Scientist: How does a small helical binder hold a site made largely of loops, where aromatic rings lie among exposed backbone groups and positive charges? The target is a thioredoxin-like fold domain-containing protein from Dyadobacter.

Its sequence is: MISMVLVFLTNIFTPFSHELAAQSIPVVTRNVVAEKTKFIVFSGSDWCKSCIRFRKKVLSDPAFETFAKENLDVVVADFPQRIKLPKEVVEQNEALAEKYNPKGVFPNLVLISPNGSHSEIIEYSNQTPQEFVNELKNYLQRLNE

The starting 63-residue minibinder is: SIFTEKEQLFIAQLIADEMMKILFALYDKYKNTDKELADEIADLIDQVNDLRGMAHYRYKKLQ

Backbone model:
């Protein structure tokens, strides 16, 4: 029963912090246990060879894992064609794809700012893990502006 | 084109299926005699397979 609603609500809760006594203190919340930049991976886990390669070569590499722990909230939105997922997971993934992957590209890699106001698409073209992390760093700088 | 988008996506899946049969045969032919070519054929097989999966995804969304 406690469920996927929390993912949606956390995006709405970005401005809230206990350290903020007043109702309109928007700036401080981005410094305290703030929500990280979201990194959404649109994947086809049981059919998409390039998605599987990205997962194996980048997502599981220590350079990416270290960077992601400090800087990203990683969400894998999976669209299998043989495996069945729970209905609420399917609905959540479809809602994300409608907003951030309307063209149906796989893999599609999307960075979303902590407050949800900006997004960027990152292309996977067989970069090394470190090259990919360096590209993420550049995008994070732009999303913060 | 005389085909609707849904028909194009269905046909693309059929074409991809036939392309993969041909590419697998070519891979088998060269895998022991020309590794560089065989590796390129294997990469193309993966790309065609992903195209088929994406065409299937879009086909299912057009109802």
């Amino acid at each position: 029963m406690i469920s996927m609603v929390l993912v949606f609500l956390t995006n709405i809760f970005t401005p809230f912090s206990h350290e903020l006594a007043a109702q309109s203190i928007p700036v401080v919340t981005r410094n305290v246990v703030a929500e990280k930049t979201k990194f959404i991976v649109f994947s086809g886990s049981d059919w998409c060879k390039s998605c599987i390669r990205f997962r194996k070569k980048v997502l599981s590499d220590p350079a990416f894992e270290t960077f992601a722990k400090e800087n990203l909230d990683v969400v894998v939105a999976d669209f299998p064609q043989r495996i069945k997922l729970p209905k609420e997971v399917v609905e959540q993934n479809e809602a994300l794809a409608e907003k951030y992957n309307p063209k149906g590209v796989f893999p599609n890699l999307v960075l979303i700012s902590p407050n949800g106001s900006h997004s960027e698409i990152i292309e996977y073209s067989n970069q090394t893990p470190q090259e990919f992390v360096n590209e993420l760093k550049n995008y994070l700088q732009r999303l913060n502006e | 084109s005389i085909f609707t988008e849904k028909e194009q996506l269905f046909i693309a899946q059929l074409i991809a299926d036939e392309m993969m049969k041909i590419l697998f045969a070519l891979y088998d032919k060269y895998k022991n005699t020309d590794k560089e070519l065989a590796d390129e054929i294997a990469d193309l097989i993966d790309q065609v397979n992903d195209l088929r999966g994406m065409a299937h995804y879009r086909y299912k969304k057009l109802q």

Colleague: It has to cover the rings while giving buried polar groups a partner. All structures and binding effects here are computed predictions, not measurements.

The binder uses its second helix. Its Asp46 lies against target Lys49, while its Asn49, Asp50 and Arg58 hydrogen-bond to the target's backbone. Binder Met54 and Tyr57 cover the aromatic patch, and binder Gly53 and His56 meet target Gln81.

Scientist: What does Asp43Glu do in the opening round?

Colleague: It is computed to be favorable, and the variant becomes the incumbent. Neither side chain at this second-helix position keeps a target contact, but binder Asp46 gains a salt bridge with target Arg53, so the benefit may be indirect.

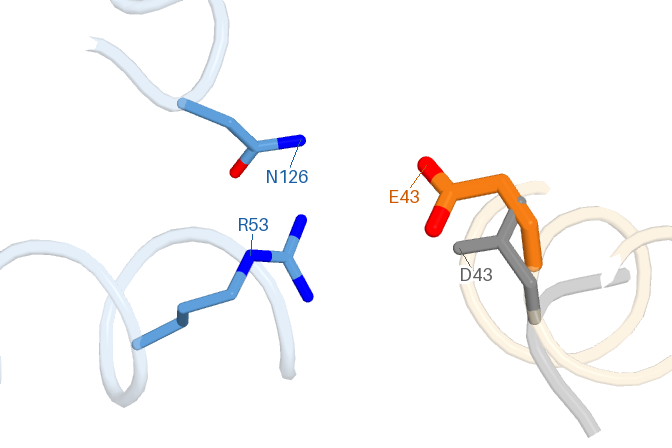
Asp43Glu, with the old side chain gray, the new one orange, and target Arg53 and Asn126 blue. Each close-up shows one of several predicted models, with close polar atoms joined by dashes; some don't hold up in repeat predictions, and the text doesn't count them.

Scientist: What about Asp50Asn?

Colleague: It is predicted to destabilize the complex greatly. Aspartate sits against target Cys48 and Lys49, hydrogen-bonding to the backbone of Lys49 and Ser50 and to the Ser50 side chain. The variant has no reliable placement, perhaps because a neutral amide cannot replace a carboxylate among these donors.

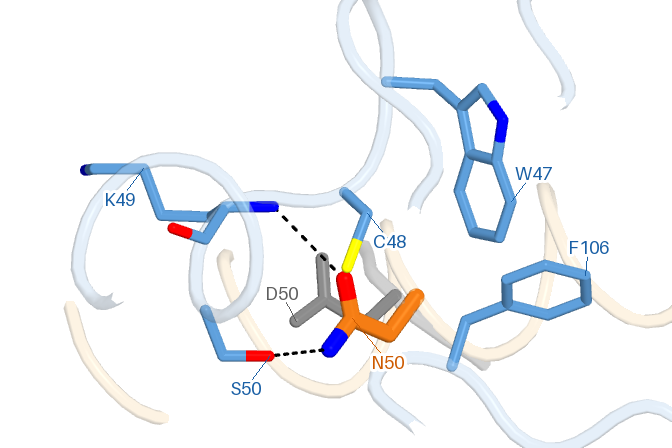
Asp50Asn with target Trp47, Cys48, Lys49, Ser50 and Phe106.

Scientist: And Glu43Tyr?

Colleague: That is computed to be neutral, so Glu43 stays. Where glutamate has no lasting contact, tyrosine only grazes target Arg53 and Asn126, apparently too lightly to matter.

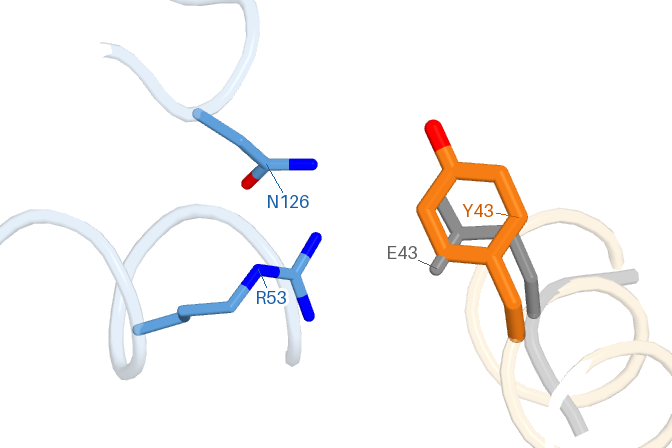
Glu43Tyr with target Arg53 and Asn126.

Scientist: How does Gly53Phe fare?

Colleague: The substitution is computed to be unfavorable. Glycine's backbone hydrogen-bonds to target Gln81. Phenylalanine instead meets target Trp47, Phe79 and Phe106, with the binder in a different pose. The ring probably cannot fit the close approach that glycine allows.

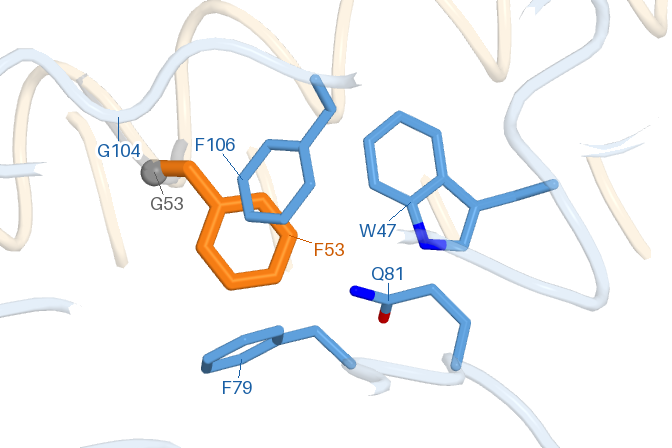
Gly53Phe, with the old binder laid onto the new pose, beside target Trp47, Phe79, Gln81 and Phe106.

Scientist: Suppose Gly53Pro and Tyr57Val come together?

Colleague: The pair is predicted to be strongly destabilizing. The incumbent's bond to target Gln81 and its tyrosine packing against target Phe79, Gly104 and Phe106 give way to an uncertain arrangement. Proline may distort the helix and valine may be too short, but this round cannot separate them.

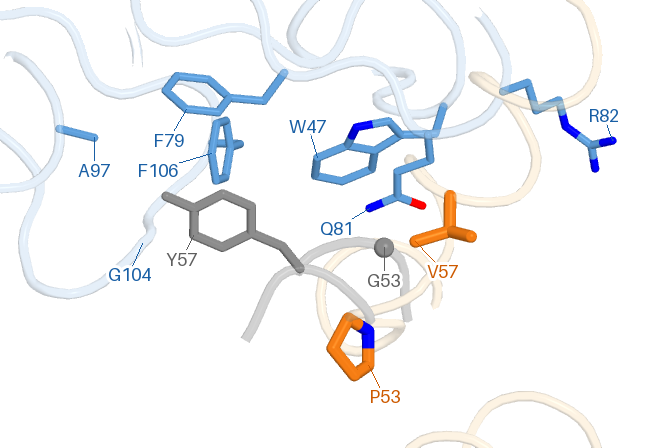
Gly53Pro and Tyr57Val laid onto the earlier pose, with target Trp47, Phe79, Gln81, Gly104 and Phe106.

Scientist: What of Lys6Glu with His56Arg?

Colleague: Together they are predicted to stabilize the complex, and both enter the incumbent. Position 6, in the first helix, has no persistent target contact either way. Arginine rests against target Gln81 as histidine does, and binder Asp46 loses its salt bridge to target Arg53. These contacts do not explain the gain, and neither substitution can be credited alone.

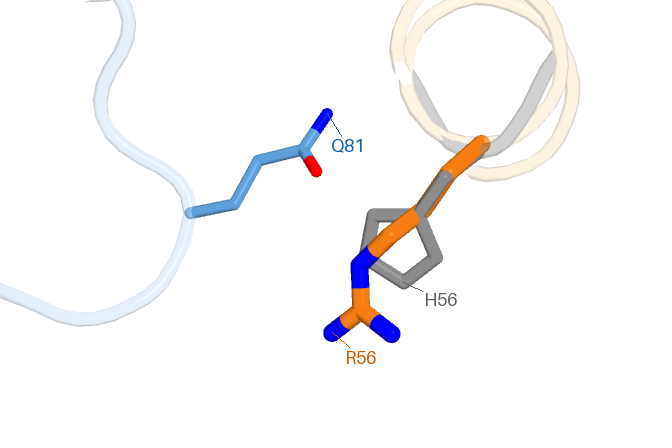
His56Arg with target Gln81.

Scientist: And Asn49Phe with Arg58His?

Colleague: Predicted stability is about unchanged, so neither is kept. Phenylalanine trades asparagine's bond to the target Trp47 backbone for packing against target Lys49. Histidine preserves arginine's bonds to the backbone of target Lys103 and Gly104 and also leans on Gly104. The binder's Asp46 salt bridge returns, so gains and losses may cancel.

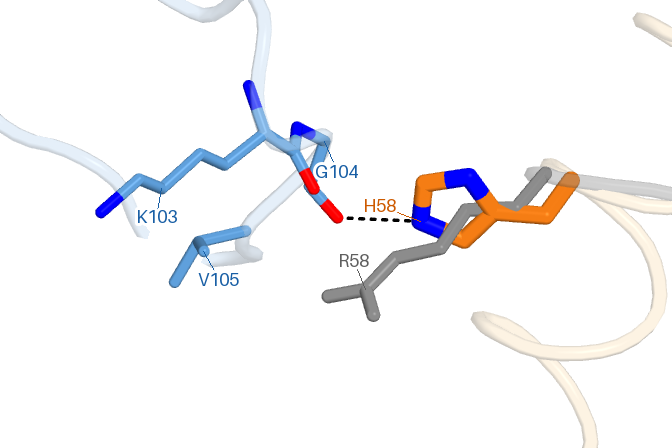
Arg58His with target Lys103, Gly104 and Val105.

Scientist: What happens with Arg58Glu?

Colleague: It is computed to be highly unfavorable, and no dependable pose emerges. Arginine donates hydrogen bonds to the backbone of target Lys103 and Gly104. Histidine can also donate, whereas glutamate cannot and would probably repel the carbonyl oxygens.

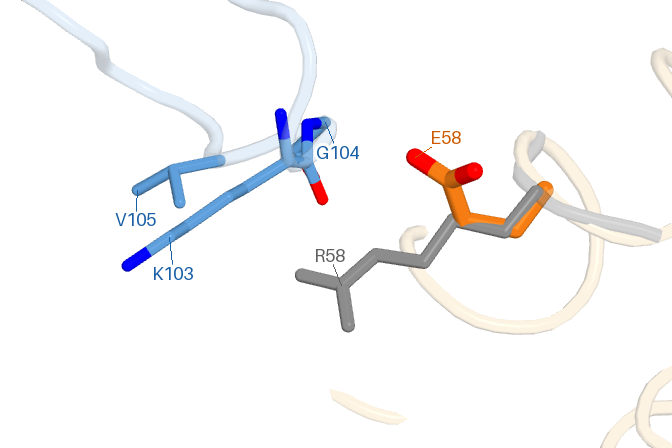
Arg58Glu laid onto the earlier pose, with target Lys103, Gly104 and Val105.

Scientist: How about Asp50Trp with Arg56Thr?

Colleague: This round is predicted to destabilize the complex severely. Tryptophan still touches target Cys48 and bonds to the target Phe106 backbone, but aspartate's bonds to target Lys49 and Ser50 vanish. Threonine keeps arginine's contact with target Gln81. Position 50 seems the likelier cause, though it is not isolated here.

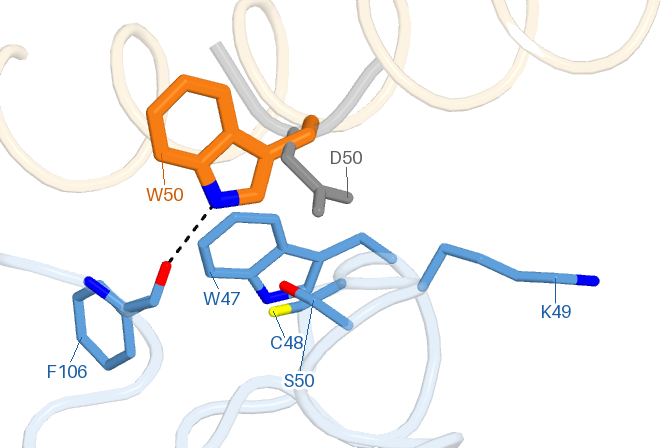
Asp50Trp with target Trp47, Cys48, Lys49, Ser50 and Phe106.

Scientist: What does Asp50Glu with Arg58Val give?

Colleague: The combination is computed to be very unfavorable, leaving the binder's position unresolved. Glutamate keeps the charge but may be too long for aspartate's bonds to target Lys49 and Ser50, while valine's side chain cannot donate to target Lys103 and Gly104. Either could be responsible.

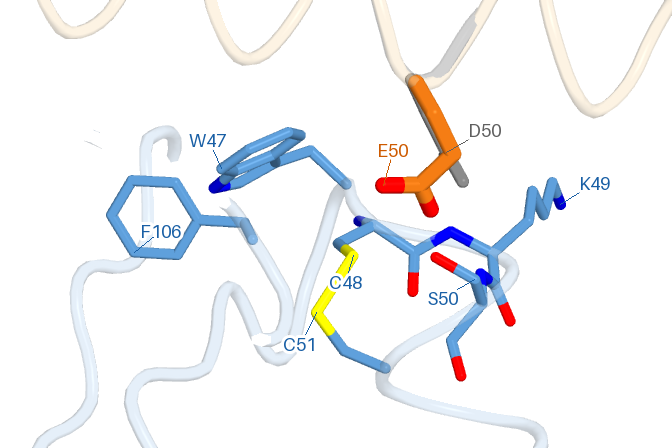
Asp50Glu laid onto the earlier pose, with target Cys48, Lys49, Ser50 and Cys51.

Scientist: And Tyr57Phe?

Colleague: A large destabilization is predicted. Both rings lie against target Phe79, Gly104 and Phe106, so the contacts do not account for it. The missing hydroxyl presumably matters, although no hydrogen-bond partner is evident.

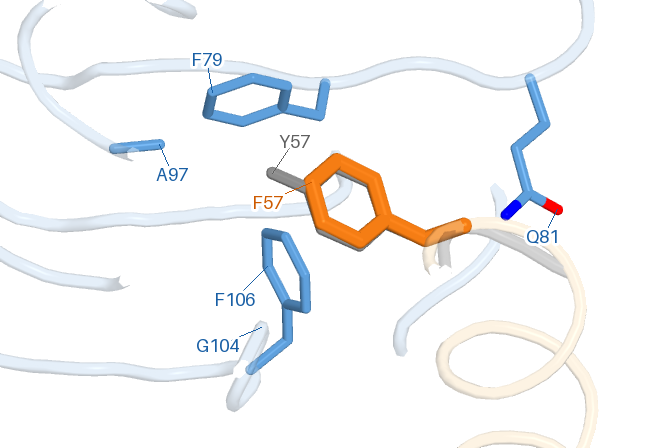
Tyr57Phe with target Phe79, Gln81, Ala97, Gly104 and Phe106.

Scientist: What does Asp50Asn do in the present incumbent?

Colleague: Again it is computed to be strongly unfavorable. The binder shifts, and asparagine bonds to the target Phe106 backbone in place of aspartate's network at target Lys49 and Ser50. Similar size seems insufficient without the carboxylate.

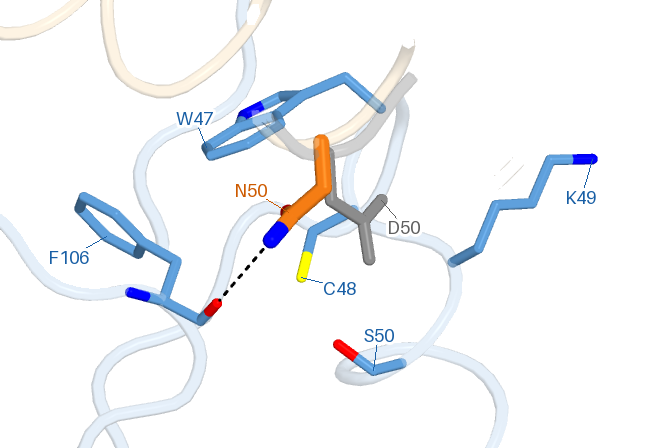
Asp50Asn in this background, with target Cys48, Lys49, Ser50 and Phe106.

Scientist: How does Met54Glu turn out?

Colleague: It is predicted to destabilize the complex greatly. Methionine nestles among target Trp47, Val105 and Phe106, whereas the glutamate variant cannot be placed reliably. Burying a charge in that nonpolar patch probably costs too much lost hydration.

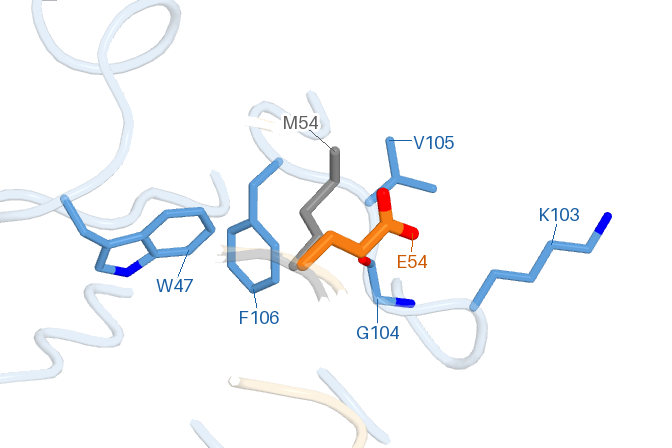
Met54Glu laid onto the earlier pose, with target Trp47, Val105 and Phe106.

Scientist: And Leu51Glu?

Colleague: This substitution is computed to be favorable and joins the incumbent. Although it lies in the second helix, neither residue holds a target contact, so there is no direct explanation. Added negative charge might complement the site's lysines and arginine from a distance.

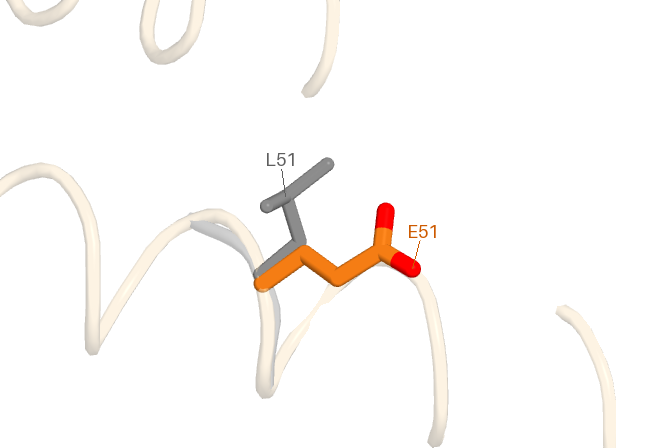
Leu51Glu, with no target residue close enough to be drawn.

Scientist: What about Tyr57Leu?

Colleague: It is computed to be very unfavorable. Tyrosine spans target Phe79, Gly104 and Phe106, and with leucine no convincing pose remains. Since phenylalanine also fares poorly, hydrophobicity alone appears inadequate here.

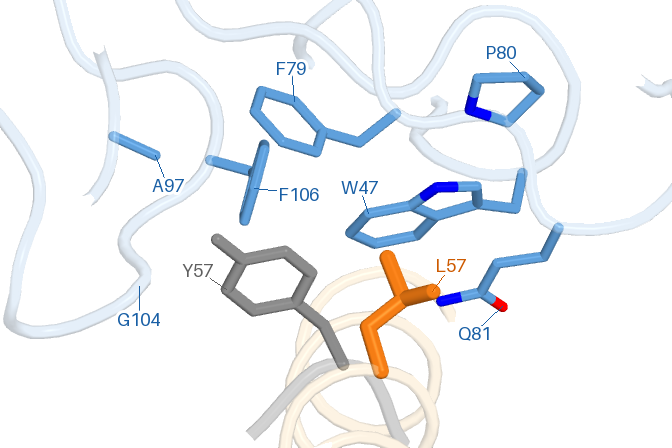
Tyr57Leu laid onto the earlier pose, with target Phe79, Gln81, Gly104 and Phe106.

Scientist: And Asp50Phe?

Colleague: It is predicted to destabilize the complex sharply, with no trustworthy placement of the binder. The ring cannot make aspartate's hydrogen bonds to target Lys49 and Ser50, and its bulk probably crowds the site.

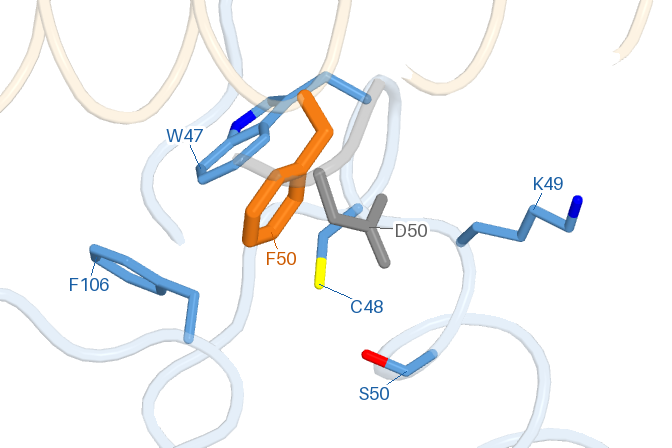
Asp50Phe with target Trp47, Cys48, Lys49, Ser50 and Phe106.

Scientist: Which design is best overall?

Colleague: The incumbent carrying Lys6Glu, Asp43Glu, Leu51Glu and His56Arg is predicted to form a far more stable complex than the start, with a confidently modelled interface.

Its sequence is: SIFTEEEQLFIAQLIADEMMKILFALYDKYKNTDKELADEIAELIDQVNDERGMARYRYKKLQ

In this model, binder Asp46 has its salt bridge to target Arg53, binder Arg56 hydrogen-bonds to target Gln81, and binder Lys61 bonds to the target Pro102 backbone.

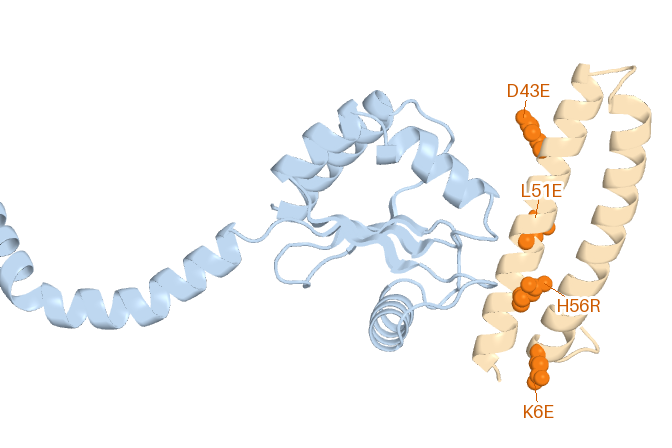
The final complex, with the target pale blue, the binder pale orange, and side chains that differ from the start as orange spheres.

Scientist: So what does this target want from a binder?

Colleague: The predictions favor a helix with a short carboxylate, Asp50, facing target Lys49 and Ser50. They favor nonpolar Met54 against target Trp47, Val105 and Phe106, and Tyr57, hydroxyl included, against target Phe79, Gly104 and Phe106. Binder position 58 appears to need a hydrogen-bond donor for the target backbone, and Gly53 seems to leave room beside target Gln81.

They disfavor replacing binder Asp50 or Tyr57, even conservatively, adding a bulky ring at 53, or putting an acid at 54 or 58. The computed gains come around this core: each includes a new glutamate outside the direct contacts, once accompanied by arginine at 56.